Antibody variants against a BrnT family toxin

The binding site on this BrnT family toxin from Brevundimonas poses a problem of mixed chemistry. Acidic side chains alternate with aromatic and aliphatic ones along its strands, with helices and loops on either side. A binder must cover the nonpolar surface while compensating nearby carboxylates for the water they lose. All structures and outcomes here come from computational predictions of the complex, and none is measured.

Target sequence: MEDELHFQWDDGKARSNFVKHGVRFEDATYVFDDPWRLEDFDQFSNGEYRSLCIGRVGETVLVVVYAEPEEAVIRTISARAATAHERKAYEASFLHP

Starting antibody Fv: VH: EVKLVESGGGLVKPGGSLKLSCTASGISVSEYAQSWVRQIPEKRLEWVASISTEGGTLYPDSVKGRFTISRDNVRNILYLQMSSLRSEDTALYYCARFFFFAYWGQGTLVTVSS VL: DIVMTQAAFSNPVTLGTSASISCRSTKSLVRFGGLTLLYWYLQKPGQSPQLLIYQLSNRASGVPDRFSSSGSGTDFTLRISRVEAEDVGVYYCAQNLQYPPTFGGGTKLEIK

The two are predicted to dock like this:
Amino acid sequence: MEDELHFQWDDGKARSNFVKHGVRFEDATYVFDDPWRLEDFDQFSNGEYRSLCIGRVGETVLVVVYAEPEEAVIRTISARAATAHERKAYEASFLHP
Amino acid sequence: EVKLVESGGGLVKPGGSLKLSCTASGISVSEYAQSWVRQIPEKRLEWVASISTEGGTLYPDSVKGRFTISRDNVRNILYLQMSSLRSEDTALYYCARFFFFAYWGQGTLVTVSS
Amino acid sequence: DIVMTQAAFSNPVTLGTSASISCRSTKSLVRFGGLTLLYWYLQKPGQSPQLLIYQLSNRASGVPDRFSSSGSGTDFTLRISRVEAEDVGVYYCAQNLQYPPTFGGGTKLEIK
């Protein structure tokens, strides 16, 4: 099998995230195709470690919080548009020669 | 321009408590994950606490149960409450923020006398 | 925990020449999508650490292009071309692949 990511999520969280942030988890998965995305740790919650990703999907820079319950499996926890400061940090990484 | 300034360090006896503060400007304590990292003199850097934008916290086993990270979003201050202090907690404590420690303060020294 | 290993000292260098600093991890730092979660910091004498390189090869804002970083999944090199006096200090590698995040022991760069 090629090194493909598999995505999962709680449907209730996906719905509430869309109501709150206007971002569909289905669309947020494309953040992981961004080779310029930024990765960081987030927190330990409900018996698991969470990570944070900042990347571009289309014309929008998103912040996606996720867990990795097993190799190459991503469970999406939240997704939102980046703040202005987060977007500037992401965009500065493109400007380095 | 991001500036981080730690304070509250000092000399404390083993078993004692101390609360560190980090004041910030140019960045909100609520917009990014924030961390405390300590440095034993001339040696290792060690991560000791983080708090996420949602308020979730993380600690390594070496300090879990003894240290508590918190923040005051109104005053833009990050805190580290340390208790049951040990001699091995003697270190320079930095607050560090955003994107795997991109911004660092100048540090505040904690000395736990043996 | 992932252990990050560095030699404590580099060979002293002459100003204007190149230096290399090595770092090794006990586990591959490659994350899905081809990212490598390796970071470099410089701590100049009397100063706090400053971020130089993030995610293997990206220079942080304000870091000169004479700093570069490359490596495999477990073996990494920071290169400094045309070393200047201000480059003196201790260089730390770090990983953010696995909790807890961990730092190397630091490599001191000295000028002849």
């Amino acid at each position: 099998m090629e090194d493909e990511l598999h995505f999962q999520w709680d449907d209730g969280k996906a719905r509430s995230n869309f109501v709150k942030h206007g971002v569909r988890f289905e669309d947020a998965t494309y953040v992981f195709d961004d080779p310029w995305r930024l990765e960081d740790f987030d927190q330990f919650s409900n018996g698991e470690y969470r990570s944070l990703c900042i990347g571009r999907v289309g014309e929008t820079v998103l912040v996606v919080v996720y867990a990795e319950p097993e190799e190459a499996v991503i469970r999406t926890i939240s997704a939102r548009a980046a703040t202005a400061h987060e977007r500037k940090a992401y965009e500065a990484s493109f400007l380095h020669p | 321009e991001v500036k981080l300034v730690e304070s509250g360090g000092g000399l404390v006896k083993p078993g004692g408590s101390l609360k560190l503060s980090c004041t910030a400007s140019g960045i909100s304590v609520s917009e990014y994950a924030q961390s405390w990292v300590r440095q034993i003199p001339e040696k290792r850097l060690e991560w000791v606490a983080s708090i996420s934008t949602e308020g979730g916290t993380l600690y390594p086993d070496s300090v879990k149960g003894r240290f508590t990270i918190s923040r005051d979003n109104v005053r833009n201050i990050l805190y580290l409450q340390m208790s049951s202090l040990r001699s091995e907690d003697t270190a320079l404590y930095y607050c560090a923020r955003f994107f795997f420690f991109a911004y660092w303060g100048q540090g505040t020294l904690v000395t736990v006398s043996s | 925990d992932i252990v990050m290993t560095q030699a404590a000292f580099s060979n002293p260098v002459t100003l204007g020449t190149s230096a290399s600093i090595s770092c090794r991890s006990t586990k591959s730092l490659v994350r899905f999508g081809g990212l490598t979660l390796l970071y470099w910091y410089l701590q100049k004498p009397g100063q706090s650490p400053q971020l130089l390189i993030y995610q293997l090869s990206n220079r942080a804002s304000g870091v000169p292009d004479r700093f570069s970083s490359s490596g495999s999944g477990t073996d990494f090199t920071l290169r400094i071309s045309r070393v200047e006096a201000e480059d003196v200090g201790v260089y730390y590698c770090a990983q953010n692949l696995q909790y807890p995040p961990t730092f190397g022991g630091g490599t001191k760069l000295e000028i002849k």

Antibody residues carry HC or LC for the heavy or light chain, and all others belong to the target. Numbering is sequential along each chain and follows no standard antibody scheme. Each variant is made from, and compared with, the incumbent, meaning the best design so far.

At the start, HC CDR-H3 lies against target L38, D40, F41, I54 and A89, while HC CDR-H2 meets the strand from F41 to F44. LC CDR-L1 reaches target R37, E39 and E68 and sets LC F32 among L5, F32, Y66 and I74 of the target.

Variant 1. What follows from mutating F to M at position 101 of HC, in CDR-H3? Result: The mutation is predicted to be neutral, and the incumbent stays. HC F101 has no consistent contact with the target, whereas the flexible methionine rests against helical H85 and A89. HC R97 gains a salt bridge to D40, but HC F99 leaves L38 and HC L58 leaves Q43. These and other gains and losses may simply cancel.

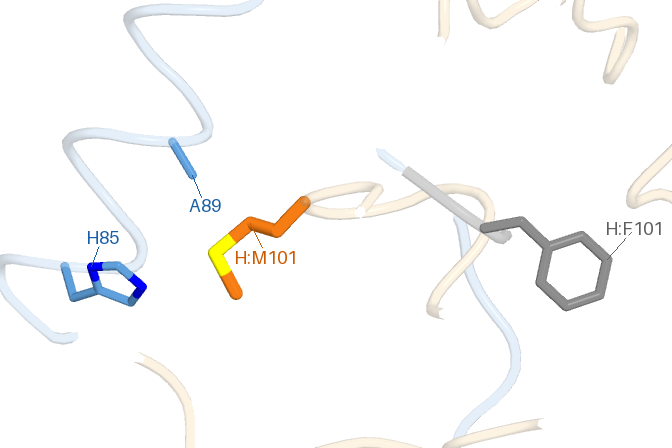
F to M at HC position 101 near target H85 and A89, with the old binder laid onto the new pose, the old side chain gray, the new one orange and target residues blue. The close-ups each come from a single predicted structure, whose polar contacts are dashed; the text follows the consensus of the predictions, so the two can differ.

Variant 2. How does the design respond to T to N at position 57 of HC, in CDR-H2? Result: Predicted affinity is essentially unchanged, so threonine remains. It only grazes target F44, and asparagine makes no lasting contact. Exchanging small polar residues at the rim probably leaves little at stake.

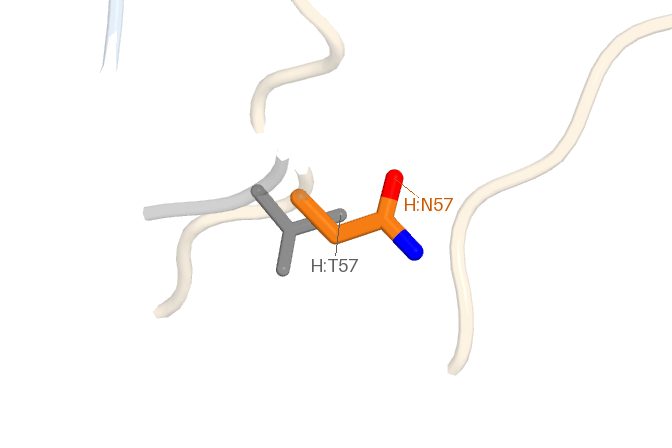
T to N at HC position 57, with no target residue close enough to be drawn.

Variant 3. What is the joint effect of L to E at position 35 and A to S at position 60, in CDR-L1 and CDR-L2 of LC? Result: Predicted affinity falls sharply, and both mutations are dropped. LC L35 lies against target R37. Glutamate forms a salt bridge with that arginine but also brings negative charge close to E39. LC S60 loses the faint contact that alanine has with H96. The binder settles differently, and LC F32 loses its backbone hydrogen bond to R37. Repulsion from E39 is a plausible cause, although neither mutation is tested alone.

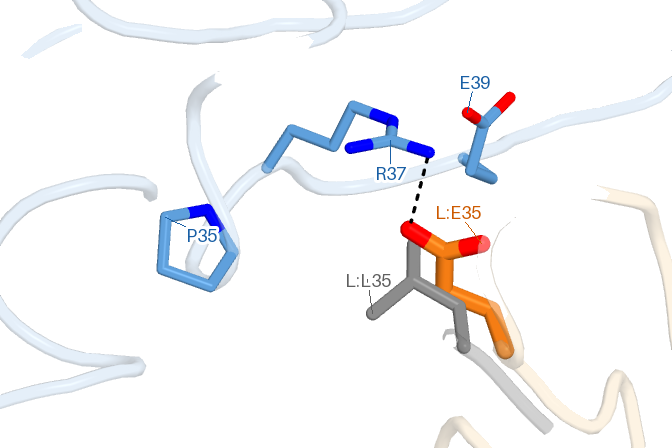
L to E at LC position 35, with target P35, R37 and E39.

Variant 4. What does G to A at position 33 of LC, in CDR-L1, do? Result: The model expects about the same affinity, and glycine is retained. Glycine brushes target R37, and alanine brushes both R37 and F32. Farther away, HC E54 gains a hydrogen bond to Q43 but approaches the like charge of D42. The added methyl group seems to fit without burying much surface.

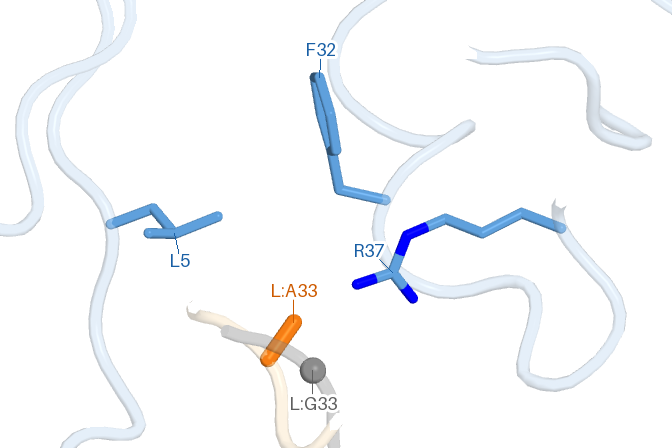
G to A at LC position 33, with target L5, F32 and R37.

Variant 5. How does S to R at position 52 of HC, in CDR-H2, fare? Result: This mutation is predicted to be deleterious and is not kept. Serine sits against target D42 and Q43 and hydrogen bonds to Q43. Arginine gives up Q43 in exchange for a salt bridge to D42 and a hydrogen bond to its backbone. The charges are complementary, so the cost may lie in fitting a long side chain so near the target strand.

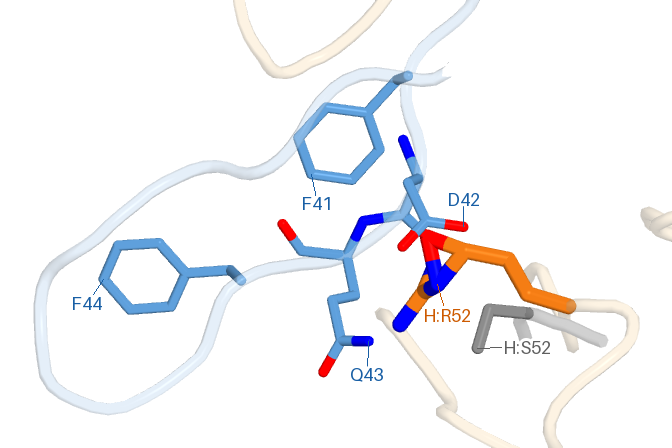
S to R at HC position 52, with target F41, D42, Q43 and F44.

Variant 6. What comes of G to S at position 33 of LC? Result: The variant is about as likely to bind as the incumbent, by the model, and does not replace it. The new hydroxyl turns a marginal contact with target R37 into a hydrogen bond. However, the binder moves, and neighboring LC F32 loses its backbone hydrogen bond to the same arginine. Amid other small rearrangements, this looks like an even trade.

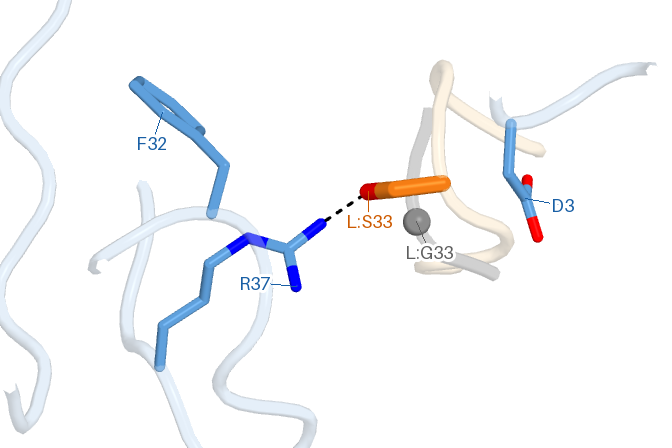
G to S at LC position 33, with target D3, F32 and R37.

Variant 7. What happens with R to K at position 31 of LC, in CDR-L1? Result: Predicted affinity rises, and this variant becomes the incumbent. Both residues form salt bridges with target E39 and E68 and hydrogen bond to Y66. Arginine also leans on Y66, whereas lysine lies along E39. The compact ammonium group may suit the space between these acids better than a broad guanidinium, though such similar contacts do not settle the reason.

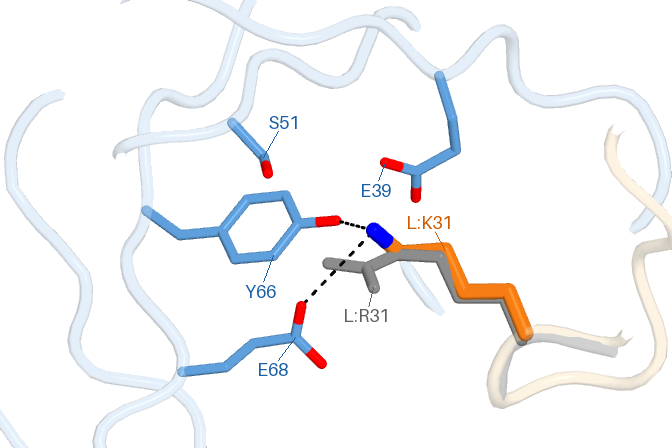
R to K at LC position 31, with target E39, S51, Y66 and E68.

Variant 8. What is the effect of R to G at position 59 together with L to K at position 97, in CDR-L2 and CDR-L3 of LC? Result: The pair is predicted to be neutral, and neither mutation is carried forward. LC R59 only skims target S93 and P97, and glycine skims H96 instead. LC L97 has a slight contact with F41 that lysine lacks. Both positions appear peripheral, although opposing effects could be hidden within the pair.

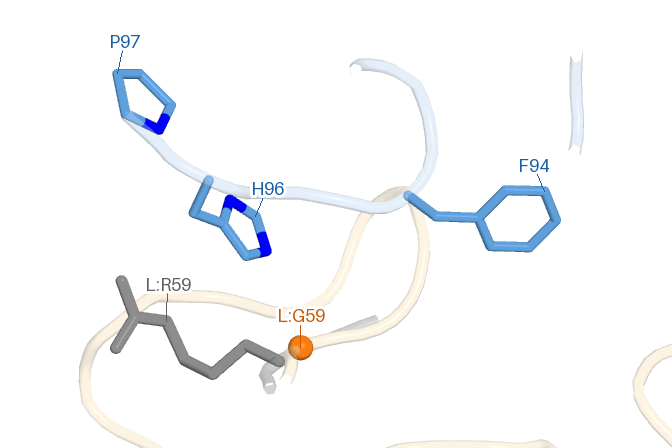
R to G at LC position 59, with target F94, H96 and P97.

Variant 9. How do G to K at position 33 and Y to F at position 99, in CDR-L1 and CDR-L3 of LC, perform together? Result: They are expected to enhance affinity, and both join LC K31 in the new incumbent. Where glycine merely brushes target R37, lysine extends along L5 and forms salt bridges with E2 and D33. LC F99 keeps the tyrosine's contacts with F41 and Y49, now without a hydroxyl. Lysine reaches acids that alanine and serine do not, which offers an explanation, but the credit cannot be divided between the two mutations.

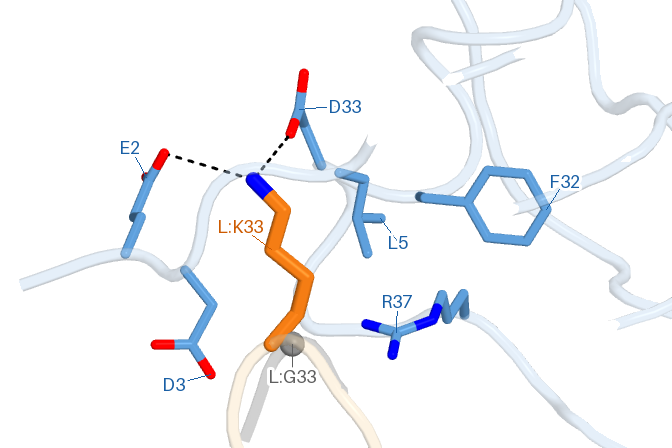
G to K at LC position 33, with target E2, D3, L5, F32, D33 and R37.

Variant 10. What follows from E to S at position 31 of HC, in CDR-H1? Result: Predicted affinity holds steady, and the incumbent stands. Glutamate is in loose contact with target T83, H85 and E86, and serine only with E86. Removing an acid near E86 might seem useful, but this one is probably too exposed to solvent for its charge to matter much.

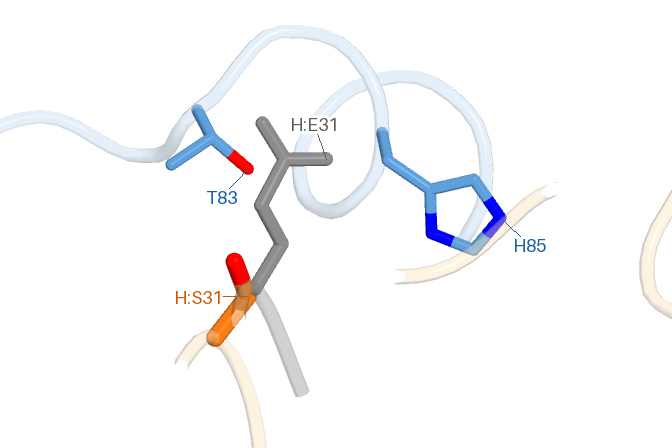
E to S at HC position 31, with target T83 and H85.

Variant 11. What does L to E at position 37 of LC, in CDR-L1, bring about? Result: Predicted affinity decreases, so leucine stays. Leucine rests against target E39, while glutamate hardly reaches it, and LC Q55 loses its hydrogen bond to the E39 backbone. A carboxylate is presumably a poor substitute for a snug nonpolar neighbor beside this acid.

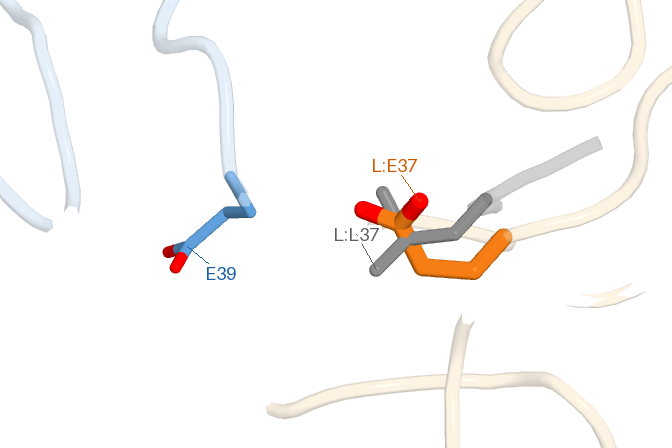
L to E at LC position 37, with target E39.

Variant 12. How does S to G at position 52 of HC turn out? Result: The mutation is predicted to be beneficial and enters the incumbent alongside the three LC mutations. Serine here lies against target D42, whereas glycine only lightly meets F41, D42 and Q43. The gains appear nearby: HC T53 forms a main-chain hydrogen bond with the D42 backbone, and HC A33 settles against F41, although HC L58 leaves Q43. Removing the side chain probably lets the loop approach the target strand, which would also fit the result with arginine.

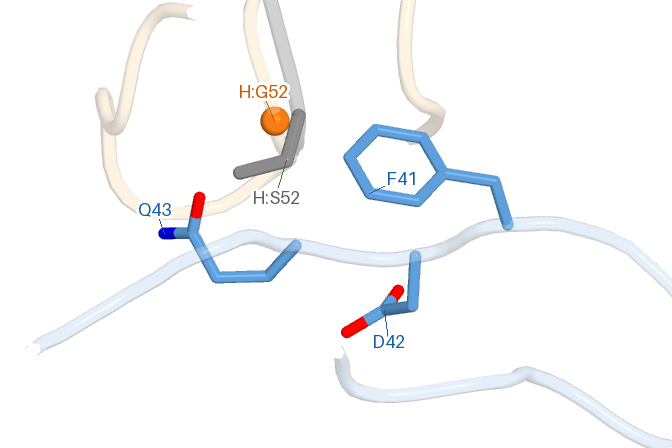
S to G at HC position 52, with the old binder laid onto the new pose and target F41, D42 and Q43.

Variant 13. What is the consequence of S to R at position 61 of LC, in CDR-L2? Result: The model finds no appreciable change in affinity, and serine is kept. Serine has no regular partner on the target, and arginine just reaches K88 and A92. It forms no salt bridge there, so its charge apparently adds little.

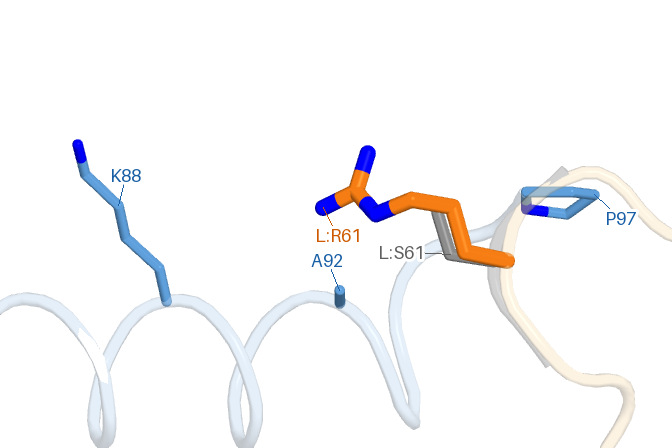
S to R at LC position 61, with target K88, A92 and P97.

Variant 14. What happens with G to R at position 34 of LC, in CDR-L1? Result: This mutation is predicted to be neutral and is left behind. A glancing contact with target E2 becomes a glancing contact with D3, without a salt bridge. Mere proximity to the acidic N-terminal segment seems insufficient to reward a positive charge.

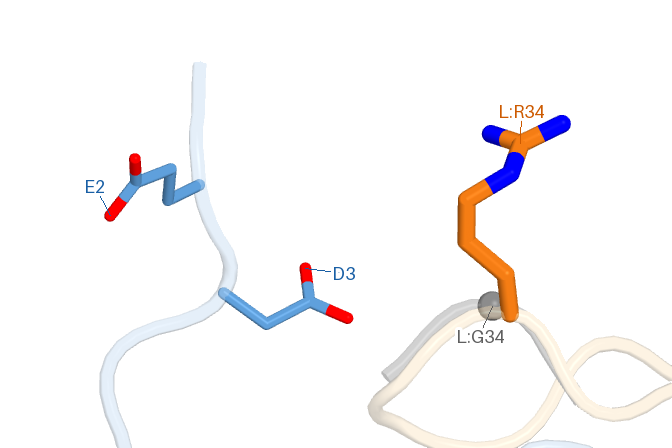
G to R at LC position 34, with target E2 and D3.

Variant 15. How does G to Y at position 52 of HC compare? Result: The variant is less likely to bind, by the model, and glycine remains. Tyrosine makes fuller contact than glycine with target F41, D42 and Q43. Yet HC T53 loses its backbone hydrogen bond with D42, HC A33 leaves F41, and HC Y32 loses its hydrogen bond to E86. The ring probably acts as a spacer, gaining its own contacts at its neighbors' expense.

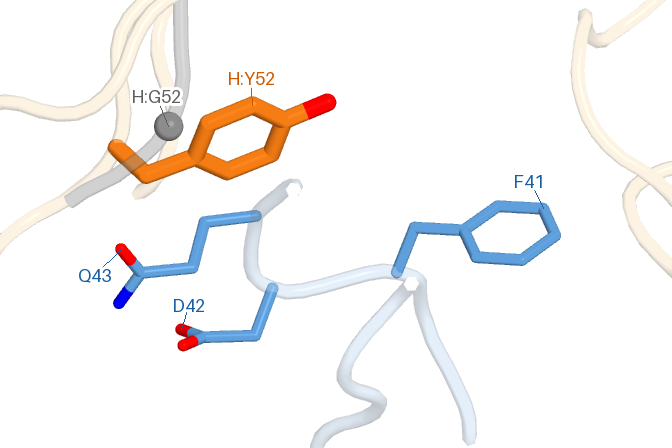
G to Y at HC position 52, with target F41, D42 and Q43.

Variant 16. What comes of combining G to R at position 52 with F to K at position 100, in CDR-H2 and CDR-H3 of HC? Result: The combination is expected to reduce affinity greatly and is discarded. HC R52 lies against target Q43, and the contacts of HC T53, A33 and Y32 lost with tyrosine are lost again. HC F100 nestles among L38, D40, I54 and A89 and hydrogen bonds to D40 through its backbone, while lysine retains only a trace of contact with A89. Vacating this largely nonpolar patch is probably costly, but arginine at HC position 52 is already unfavorable in variant 5, so lysine cannot take all the blame.

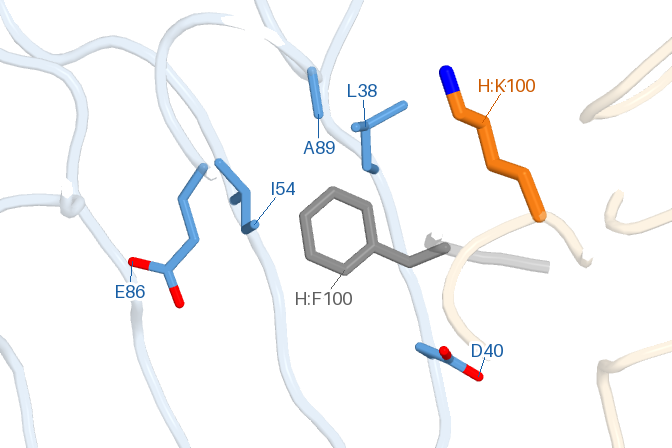
F to K at HC position 100, with target L38, D40, I54, E86 and A89.

Variant 17. What is the effect of L to Y at position 37 of LC? Result: Predicted affinity falls, and the incumbent is unchanged. Tyrosine lies against target E39 as leucine does, but LC K31 no longer lies along that residue. Elsewhere, LC N58 gains contact with W36 and HC T53 loses packing against D42. The ring may crowd the lysine. Taken with the glutamate variant, this suggests that both size and nonpolar character matter here.

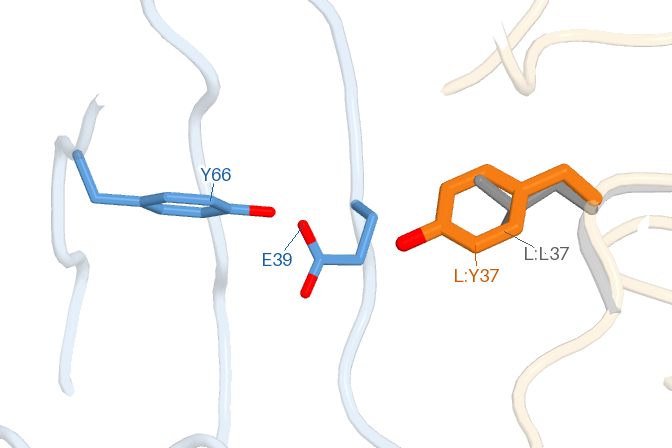
L to Y at LC position 37, with target E39 and Y66.

The best design overall is variant 12, which carries S to G at position 52 of HC and, in LC, R to K at position 31, G to K at position 33 and Y to F at position 99. Its predicted affinity is far above that of the starting design, and its interface is modelled with confidence.

Final design: VH: EVKLVESGGGLVKPGGSLKLSCTASGISVSEYAQSWVRQIPEKRLEWVASIGTEGGTLYPDSVKGRFTISRDNVRNILYLQMSSLRSEDTALYYCARFFFFAYWGQGTLVTVSS VL: DIVMTQAAFSNPVTLGTSASISCRSTKSLVKFKGLTLLYWYLQKPGQSPQLLIYQLSNRASGVPDRFSSSGSGTDFTLRISRVEAEDVGVYYCAQNLQFPPTFGGGTKLEIK

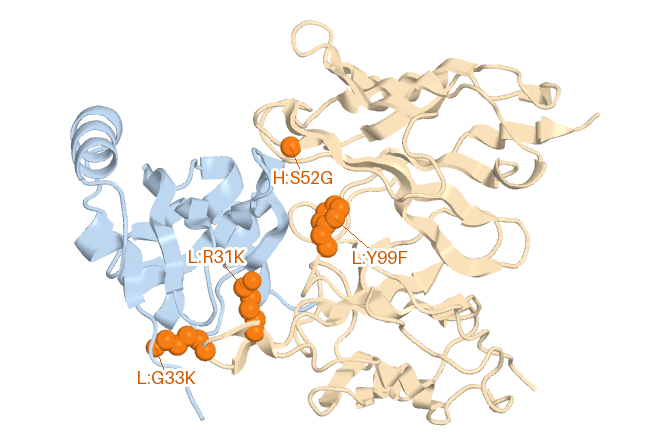
The whole final complex, with the target pale blue, the binder pale orange and side chains that differ from the start as orange spheres.

The predictions favor a binder that covers this target's nonpolar patches with aromatic rings. HC F100 occupies the patch at L38, I54 and A89, LC F32 the one at L5, F32, Y66 and I74, and LC F99 meets F41 and Y49. These roles rest mainly on modelled contacts, since none of the three is mutated alone. Target D40 is met by HC R97, LC N96 and the backbone of HC F100.

Near the acids, the predictions favor precisely placed positive charge: lysine at LC position 31, beside E39 and E68, and probably at LC position 33, reaching D33. Leucine is preferred at LC position 37 and probably at LC position 35, both against E39. At HC position 52, glycine is favored, apparently because it lets the neighboring backbone pair with D42.

The predictions argue against bulk at HC position 52, acids near target E39, a large ring at LC position 37 and, less certainly, charge in place of HC F100. Mutations at the loosely touching rim make little predicted difference, and a new salt bridge can accompany a fall in predicted affinity when the surrounding fit suffers.